Client: My target is a Dps-family ferritin-like protein from Actinomycetes. The site is mostly helical, with acidic side chains surrounding greasy patches. How does an antibody cover the hydrophobic parts while satisfying the charges?

The target sequence: MNNLLNRLVGDKKAWKRMEARAAELPADYRTVYSEMKSYMWRFTAGDGMDIVAILRDVLDLFETEAAAGRPVVEVTGTDLAAFCDAWLPEQHDAYRDKLRANLNEVAQKLS

The starting Fv, numbered sequentially along each chain: VH: EVQLLESGGGLVQPGGSLRLSCAASGFTKGVIYMAWVRQAPGKGLEWVSLLYVVSGNTYYADSVKGRFTISRDNSKNTLFLQMNRLRVEDTAVYFCVRYPYPSSYRYVLWGRGTLVTVSS VL: DIQMTQSPSTLSASVGDRVTMTCRASQTISKFLAWYQQKPGKAPKLLIYQASTLGSGIPSRFSGSGSGTEFTLTISSLQPDDVATYYCQQYLGGYTFGLGTKVEIK

This is the structural model for those sequences.
């Protein structure tokens, strides 16, 4: 977390522009974007700049769809995790599957 | 290298039906939406239909609403356009278009098109 | 619903000329405009999106500008390979195309 925060702070201008763009979204889009950030940061590998690039593309999409007046769930569907996963690279699928397997192993040990 | 290949065009009488297919070679994950765009001979481009890949929601141009249905076979990465009650004004080359992430609009991919002729 | 008006419908210029063409939307579309190049018998190719951002592999002699209702595509130095019809497309709602500007060498 500290290394990611230090890198984000080091590019303060770009990050500030992204946060300002997000703040101008309608409330439903702002909520979804915030939850996408929280979800996607769990899957950072390396310095996290791949997630920042994805979030920039998500902002581009959300600005377009919000300006068109579409409710956010018409764009994302109701399975927001699936929507987020569709943005993440395929190698990230294997990491996510590992995390899921680790959680399920805990449940098996308790049974 | 991803390529889009449309098929299913041909000659049909007014009132008839056709189903267009668009197959993506090497196509996998990361698509925001797919679309059909048509071009009548000697005319400009006209969007026809759009499908959001994850949500499954669909949208249609007014000129085709109620007659055309866009759909997708997730297991084969194939996009379809079912065209019913065809009219002469539906005569066009139909293009399949794919909008991938993370550069959804940077790497827009168009197929070669398939010709639909509606004539008696 | 959002109509796109392109002008001129045909444009003739010499190799090396600076060429401009315009696209007007019937209502504000902010920056949600794309430009496409289409040669006869070929699928359209994306040139510009978000009004001014170059697509992948597009030569820097192409540039776009504008916001709101007025947009311009510029070719800084026209080349023989640029002979084509150019379409604008709004993608705010309905994904409407303009009727095109045909560019010729003369």
């Amino acid at each position: 977390m500290n290394n990611l925060l230090n890198r984000l702070v080091g590019d303060k201008k770009a990050w500030k522009r992204m946060e300002a763009r997000a703040a101008e979204l309608p409330a439903d889009y702002r909520t979804v974007y915030s939850e996408m950030k929280s979800y996607m940061w769990r899957f950072t590998a390396g310095d996290g700049m791949d997630i920042v690039a994805i979030l920039r593309d998500v902002l581009d999409l959300f600005e377009t769809e919000a300006a068109a007046g579409r409710p956010v769930v018409e764009v994302t569907g109701t399975d927001l995790a699936a929507f987020c996963d569709a943005w993440l690279p395929e190698q990230h699928d294997a990491y996510r599957d590992k995390l899921r397997a680790n959680l399920n192993e805990v449940a098996q040990k308790l049974s | 290298e991803v390529q889009l290949l449309e098929s299913g065009g041909g000659l049909v009488q007014p009132g008839g039906s056709l189903r267009l297919s668009c197959a993506a070679s090497g196509f996998t994950k990361g698509v925001i939406y797919m679309a059909w765009v048509r071009q009548a001979p000697g005319k400009g481009l006209e969007w026809v239909s759009l499908l959001y890949v994850v949500s499954g929601n669909t949208y249609y141009a007014d000129s085709v609403k109620g007659r055309f249905t866009i759909s997708r076979d997730n297991s084969k990465n194939t996009l379809f356009l079912q065209m019913n009650r065809l009219r002469v004004e539906d005569t066009a080359v139909y293009f399949c278009v794919r909008y991938p992430y993370p550069s959804s609009y940077r790497y827009v991919l168009w197929g070669r098109g398939t010709l639909v002729t509606v004539s008696s | 619903d959002i109509q796109m008006t392109q002008s001129p419908s045909t444009l003739s210029a010499s190799v090396g000329d600076r060429v401009t063409m315009t696209c007007r939307a019937s209502q504000t579309i902010s920056k949600f405009l794309a430009w496409y190049q289409q040669k006869p018998g070929k699928a359209p190719k994306l040139l510009i999106y978000q009004a001014s951002t170059l697509g992948s592999g597009i030569p820097s002699r192409f540039s776009g500008s504008g916001s709101g209702t007025e947009f311009t595509l510029t070719i800084s130095s026209l080349q023989p390979d640029d002979v084509a019809t150019y379409y604008c497309q709004q993608y705010l709602g309905g994904y409407t195309f303009g009727l095109g500007t045909k560019v010729e060498i003369k």

Consultant: It needs nonpolar surface beside well-placed hydrogen-bond donors. Initially, VH meets target L61, F83, W87 and the region around E74, while VL covers T64 and A67. All structures and outcomes here are computed, so any binding verdict reflects a predicted interface rather than a measurement.

Client: The first step is VH V54→A and N57→H. V54 rests on target A82 and F83, and N57 hydrogen-bonds to the E74 backbone.

Consultant: The modelled interface improves, and this becomes the parent sequence. A54 fits against T76 and F83, while H57 touches E74 without that bond. A smaller side chain may seat the loop better, but neither substitution is isolated.

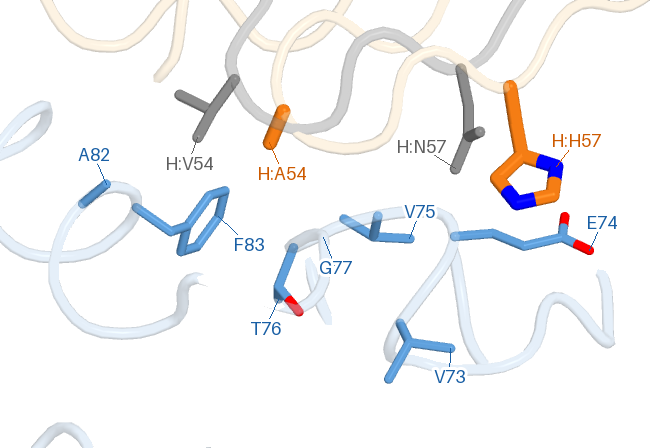
VH V54→A and N57→H near target E74, T76 and F83, with old side chains gray, new ones orange and the target blue. The close-ups each come from a single predicted structure, whose polar contacts are dashed; a bond that most other predictions lack is treated as absent in the text.

Client: Next come VH Y101→F and VL Y95→F. Y101 lies against target W87, and Y95 hydrogen-bonds to R70.

Consultant: The prediction is essentially unchanged, so the parent stays. F101 contacts F83, A86 and W87, while F95 only grazes R70. Either both hydroxyls are dispensable or the effects cancel.

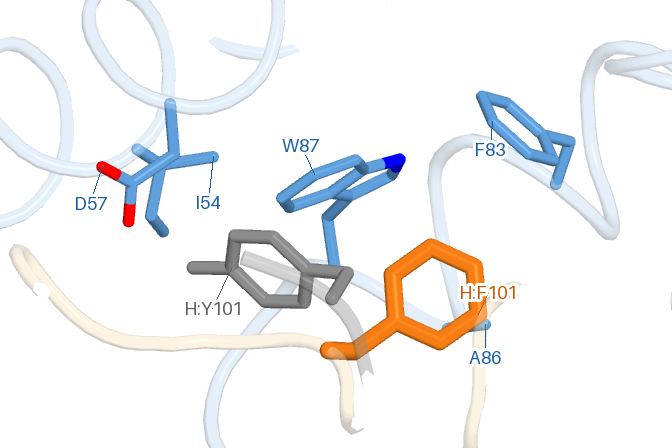
VH Y101→F near target F83, A86 and W87.

Client: What about VH I32→M, VH H57→Y and VL L92→M? The old residues touch target L61 and W87, E74, and A67, respectively.

Consultant: That is a large predicted loss. Y57 and M92 keep their partners, but M32 exchanges W87 for E65. Giving up hydrophobic contact for an acidic neighbor is a plausible cause.

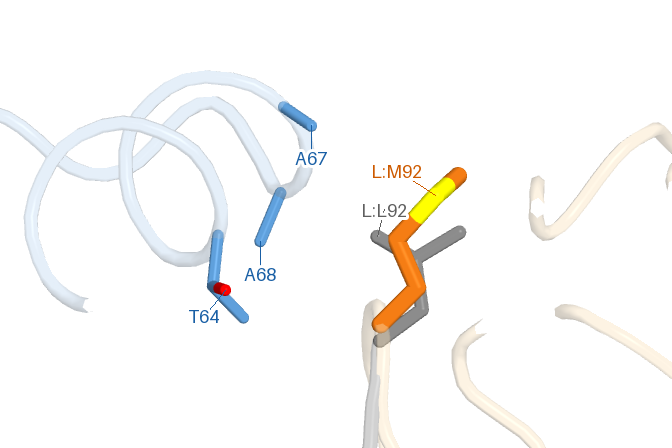
VL L92→M near target T64, A67 and A68.

Client: Now VH K29→R, Y52→I and P100→N. K29 touches target A86 and bonds to the L88 backbone. Y52 bonds to E65 and R70 and touches V75, while P100 has no stable partner.

Consultant: The combination is computed to be favorable and is carried forward. R29 bonds to the D85 and L88 backbones and forms a salt bridge with D93, despite target R96 nearby. I52 leans on R70 and V75, and N100 makes no lasting contact. Arginine's branched set of donors may outweigh the lost tyrosine bonds.

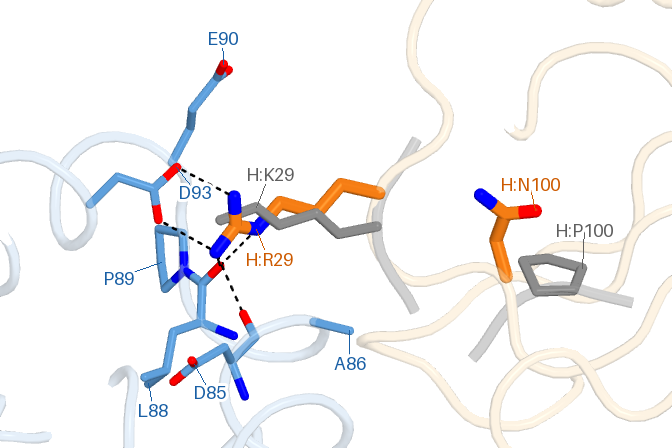
VH K29→R and P100→N, with target D85, L88 and D93.

Client: Suppose we take VH A54→N, VH S55→M and VL Y95→K. A54 touches target T76 and F83, S55 bonds to the E74 backbone, and Y95 bonds to R70.

Consultant: The modelled interface deteriorates sharply. N54 merely brushes its neighbors, M55 touches E74 and G77 without the bond, and K95 loses R70. VH I52 also leaves V75, suggesting that the loop accommodates larger residues poorly.

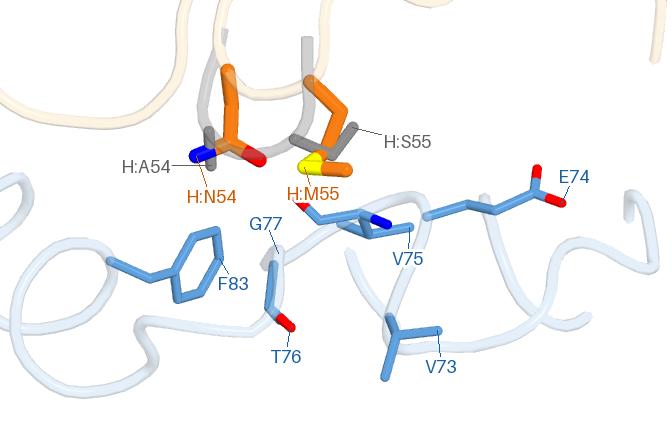
VH S55→M and A54→N near target E74, G77 and F83.

Client: And VH S55→R with Y101→R? S55 has that bond to target E74, and Y101 now touches L61 and W87.

Consultant: This scores far below the parent. R55 touches E74 and G77 but lacks the bond, and R101 keeps only W87. VH contacts with V75 and F83 also disappear, so added positive charge apparently cannot make up for a disturbed fit.

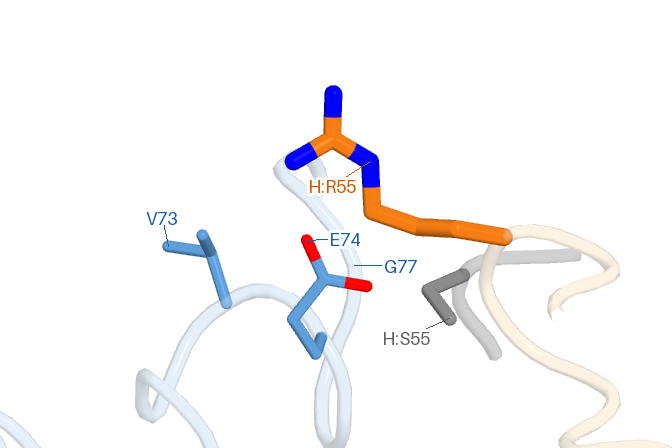
VH S55→R near target V73, E74 and G77.

Client: The next step has VH R29→K, VH S55→K and VL L92→P. R29 engages target D85, L88 and D93, S55 holds E74, and L92 covers A67 and A68.

Consultant: These are expected to hurt badly. No reliable pose emerges, so contacts cannot explain it. Proline might distort the VL loop, and lysine lacks serine's short-reaching hydroxyl.

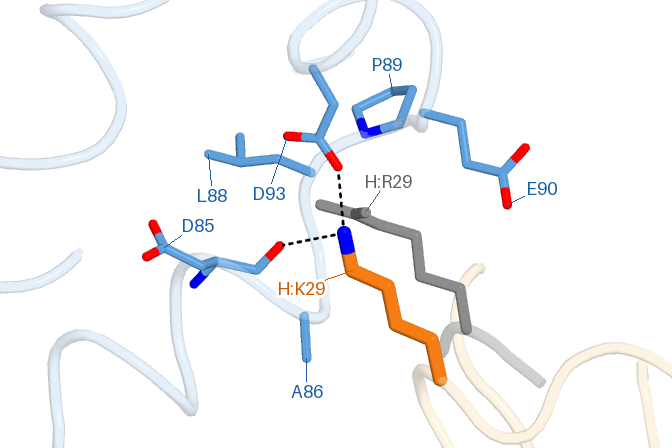
VH R29→K, with target D85, L88 and D93.

Client: How about VH R29→I and VL F32→R? R29 has those same polar contacts, and F32 lies over target E63, T64 and A67.

Consultant: The pair scores below the parent. I29 trades the polar contacts for W87, while VH I32 loses both W87 and L61. VL R32 bonds to T64 and the E63 backbone, which probably fails to repay those losses.

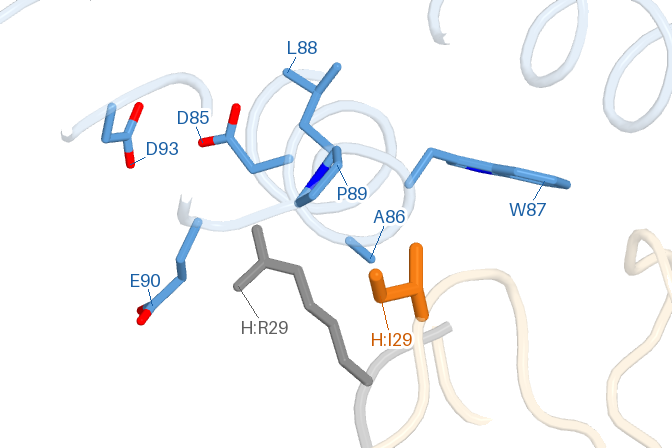
VH R29→I near target A86, W87 and D93.

Client: Then VH Y33→P, VH Y105→K and VL L92→M. Y33 touches target L61 and bonds to E65, Y105 has no regular partner, and L92 covers A67 and A68.

Consultant: The result is computed to be strongly unfavorable. P33 keeps only L61, and VH I32 loses that contact. K105 finds no partner, while M92 touches A67 and forms a backbone bond with A68. Proline may reshape the VH loop, though M92 also features in an earlier loss.

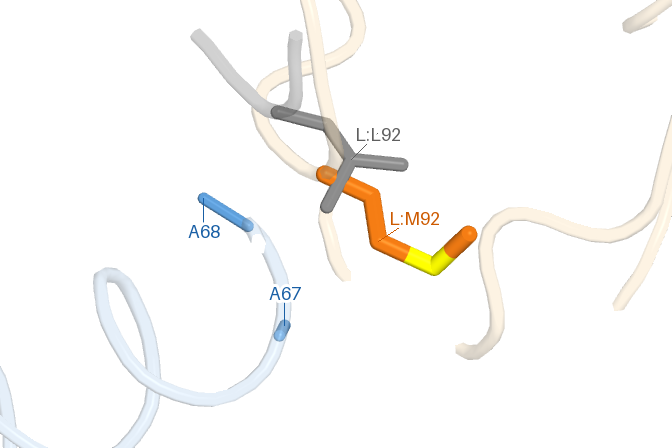
VL L92→M beside target A67 and A68.

Client: Consider VH S55→P, VL L92→K and VL Y95→P. The old residues meet target E74, A67 and A68, and R70, respectively.

Consultant: The predicted loss is large, with no trustworthy pose to interpret. The prolines remove hydrogen-bonding side chains and could strain both loops.

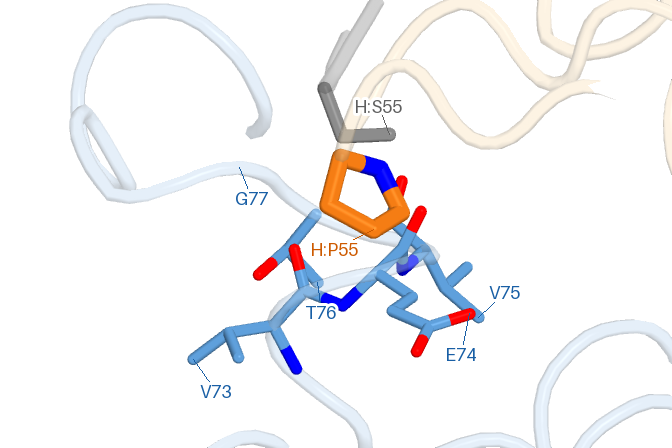
VH S55→P laid onto the parent's pose, near target E74, V75 and T76.

Client: What of VH Y105→L and VL Y95→L? Y105 lacks a stable contact, and Y95 bonds to target R70.

Consultant: They are expected to hurt. Neither leucine settles against the target. The missing R70 bond is an incomplete explanation, since the F95 variant loses it too and holds level.

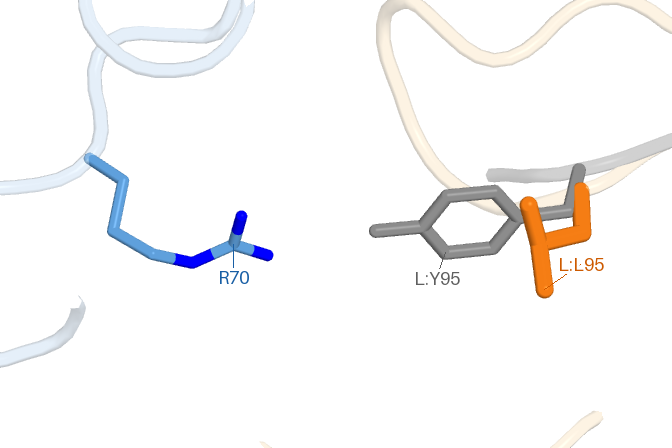
VL Y95→L near target R70.

Client: Next are VH G30→L, VH Y105→R and VL F32→Y. G30 grazes target A86, Y105 is without a partner, and F32 covers E63, T64 and A67.

Consultant: This gives a predicted gain and a new parent sequence. L30 nestles against A86 and W87, R105 just reaches D57, and Y32 keeps T64 and A67. The added hydrophobic cover is a likely contributor, although the credit cannot be divided.

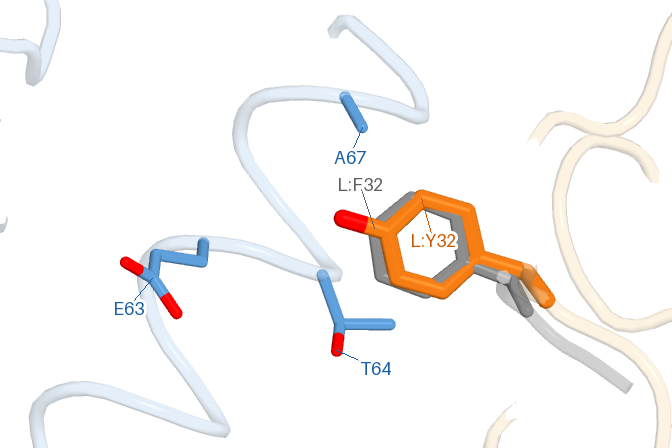
VL F32→Y near target E63, T64 and A67.

Client: Now VH R29→V and VL Y32→L. R29 still engages target D85, L88 and D93, and Y32 touches T64 and A67.

Consultant: The modelled interface deteriorates. V29 has no lasting contact, and L32 retains only T64. Valine cannot supply arginine's polar bonds, and leucine probably covers less helix than a ring.

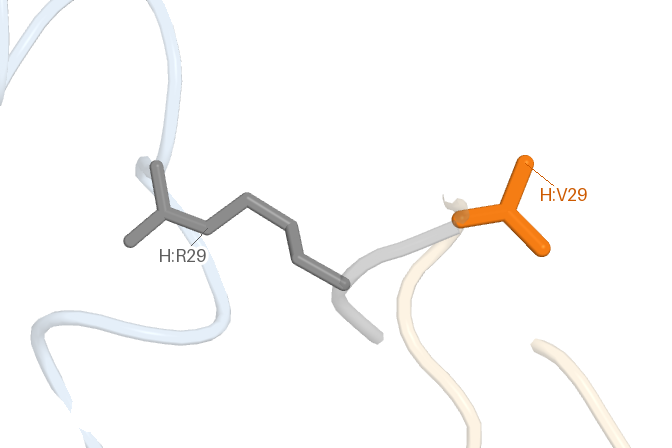
VH R29→V, with the old binder laid onto the new pose and no target residue close enough to draw.

Client: And VH S55→T with R105→N? S55 bonds to the target E74 backbone, and R105 skims D57.

Consultant: That is computed to be unfavorable. T55 keeps the bond and N105 still skims D57, so the contacts offer no explanation. The extra methyl or the lost charge could matter.

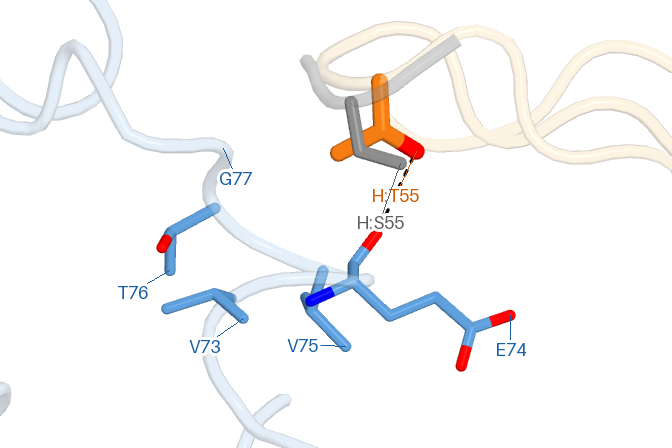
VH S55→T near target E74, V75 and T76.

Client: Take VH Y33→F, VH Y101→R and VL Y95→S. Y33 bonds to target E65, Y101 touches D57 and W87, and Y95 bonds to R70.

Consultant: This scores level with the parent, which stays. F33 rests on L61 and E65, and S95 loses R70. R101 touches I54 and W87 and forms a salt bridge with D57, perhaps offsetting the lost bonds. So R101 alone need not explain the earlier loss alongside R55.

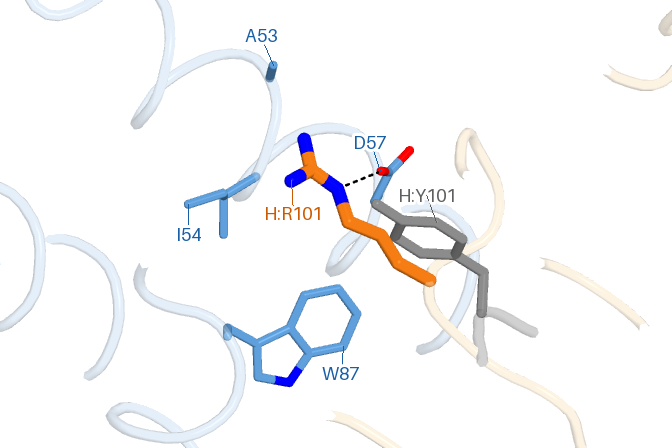
VH Y101→R near target I54, D57 and W87.

Client: What about VH L30→G, A54→G and H57→V? L30 touches target A86 and W87, A54 touches T76 and F83, and H57 touches E74.

Consultant: A predicted loss follows. G30 makes only a backbone bond with A86, G54 leaves F83, and V57 stays on E74. The glycines probably surrender useful hydrophobic contact.

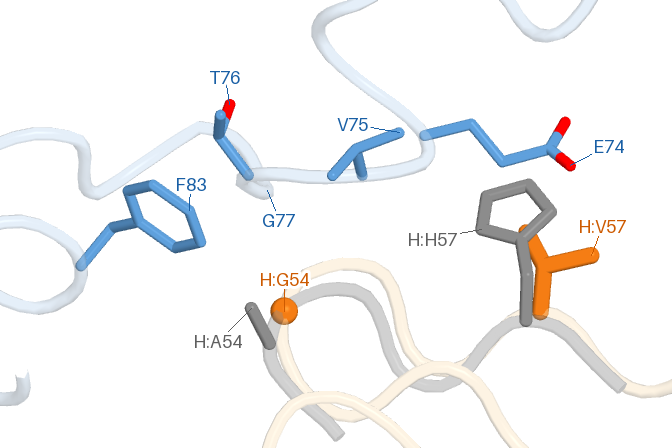
VH A54→G and H57→V near target E74, T76 and F83.

Client: Which design comes out best overall?

Consultant: The one carrying VH K29→R, G30→L, Y52→I, V54→A, N57→H, P100→N and Y105→R, plus VL F32→Y. It scores far above the start, with a confidently predicted interface.

Its sequence: VH: EVQLLESGGGLVQPGGSLRLSCAASGFTRLVIYMAWVRQAPGKGLEWVSLLIVASGHTYYADSVKGRFTISRDNSKNTLFLQMNRLRVEDTAVYFCVRYNYPSSRRYVLWGRGTLVTVSS VL: DIQMTQSPSTLSASVGDRVTMTCRASQTISKYLAWYQQKPGKAPKLLIYQASTLGSGIPSRFSGSGSGTEFTLTISSLQPDDVATYYCQQYLGGYTFGLGTKVEIK

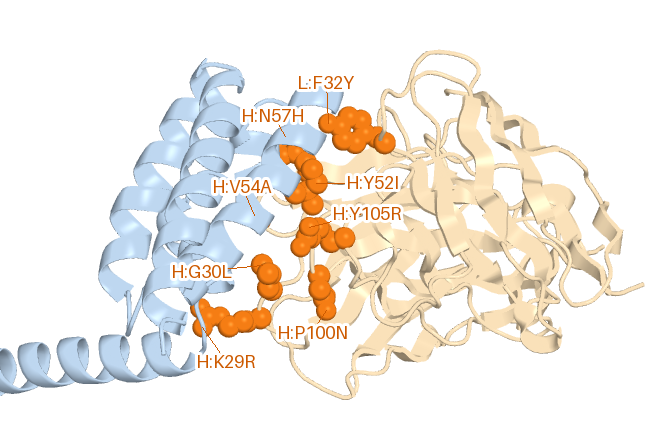
The final complex, with the target pale blue, the binder pale orange and side chains that differ from the start as orange spheres.

Client: So what does this target want?

Consultant: The predictions favor hydrophobic cover bordered by precise polar contacts, with the caution that every substitution comes in a group. Aliphatic VH L30 and I32 cover target A86, W87 and L61, while VH R29 reaches D93 and the neighboring backbone. Around target E74 to F83, the preference is for VH I52, small A54 and S55, and H57, with Y59 bonding to R70 and E74. An aromatic VL 32 and leucine at VL 92 suit the T64 and A67 patch. VH 101 appears to tolerate a ring or arginine against W87.

The predictions argue against long side chains at VH 55, aliphatic residues at VH 29, glycine at VH 30 and 54, and new prolines in the contact loops. Positive charge seems useful only where it reaches an acidic partner without disturbing the packing.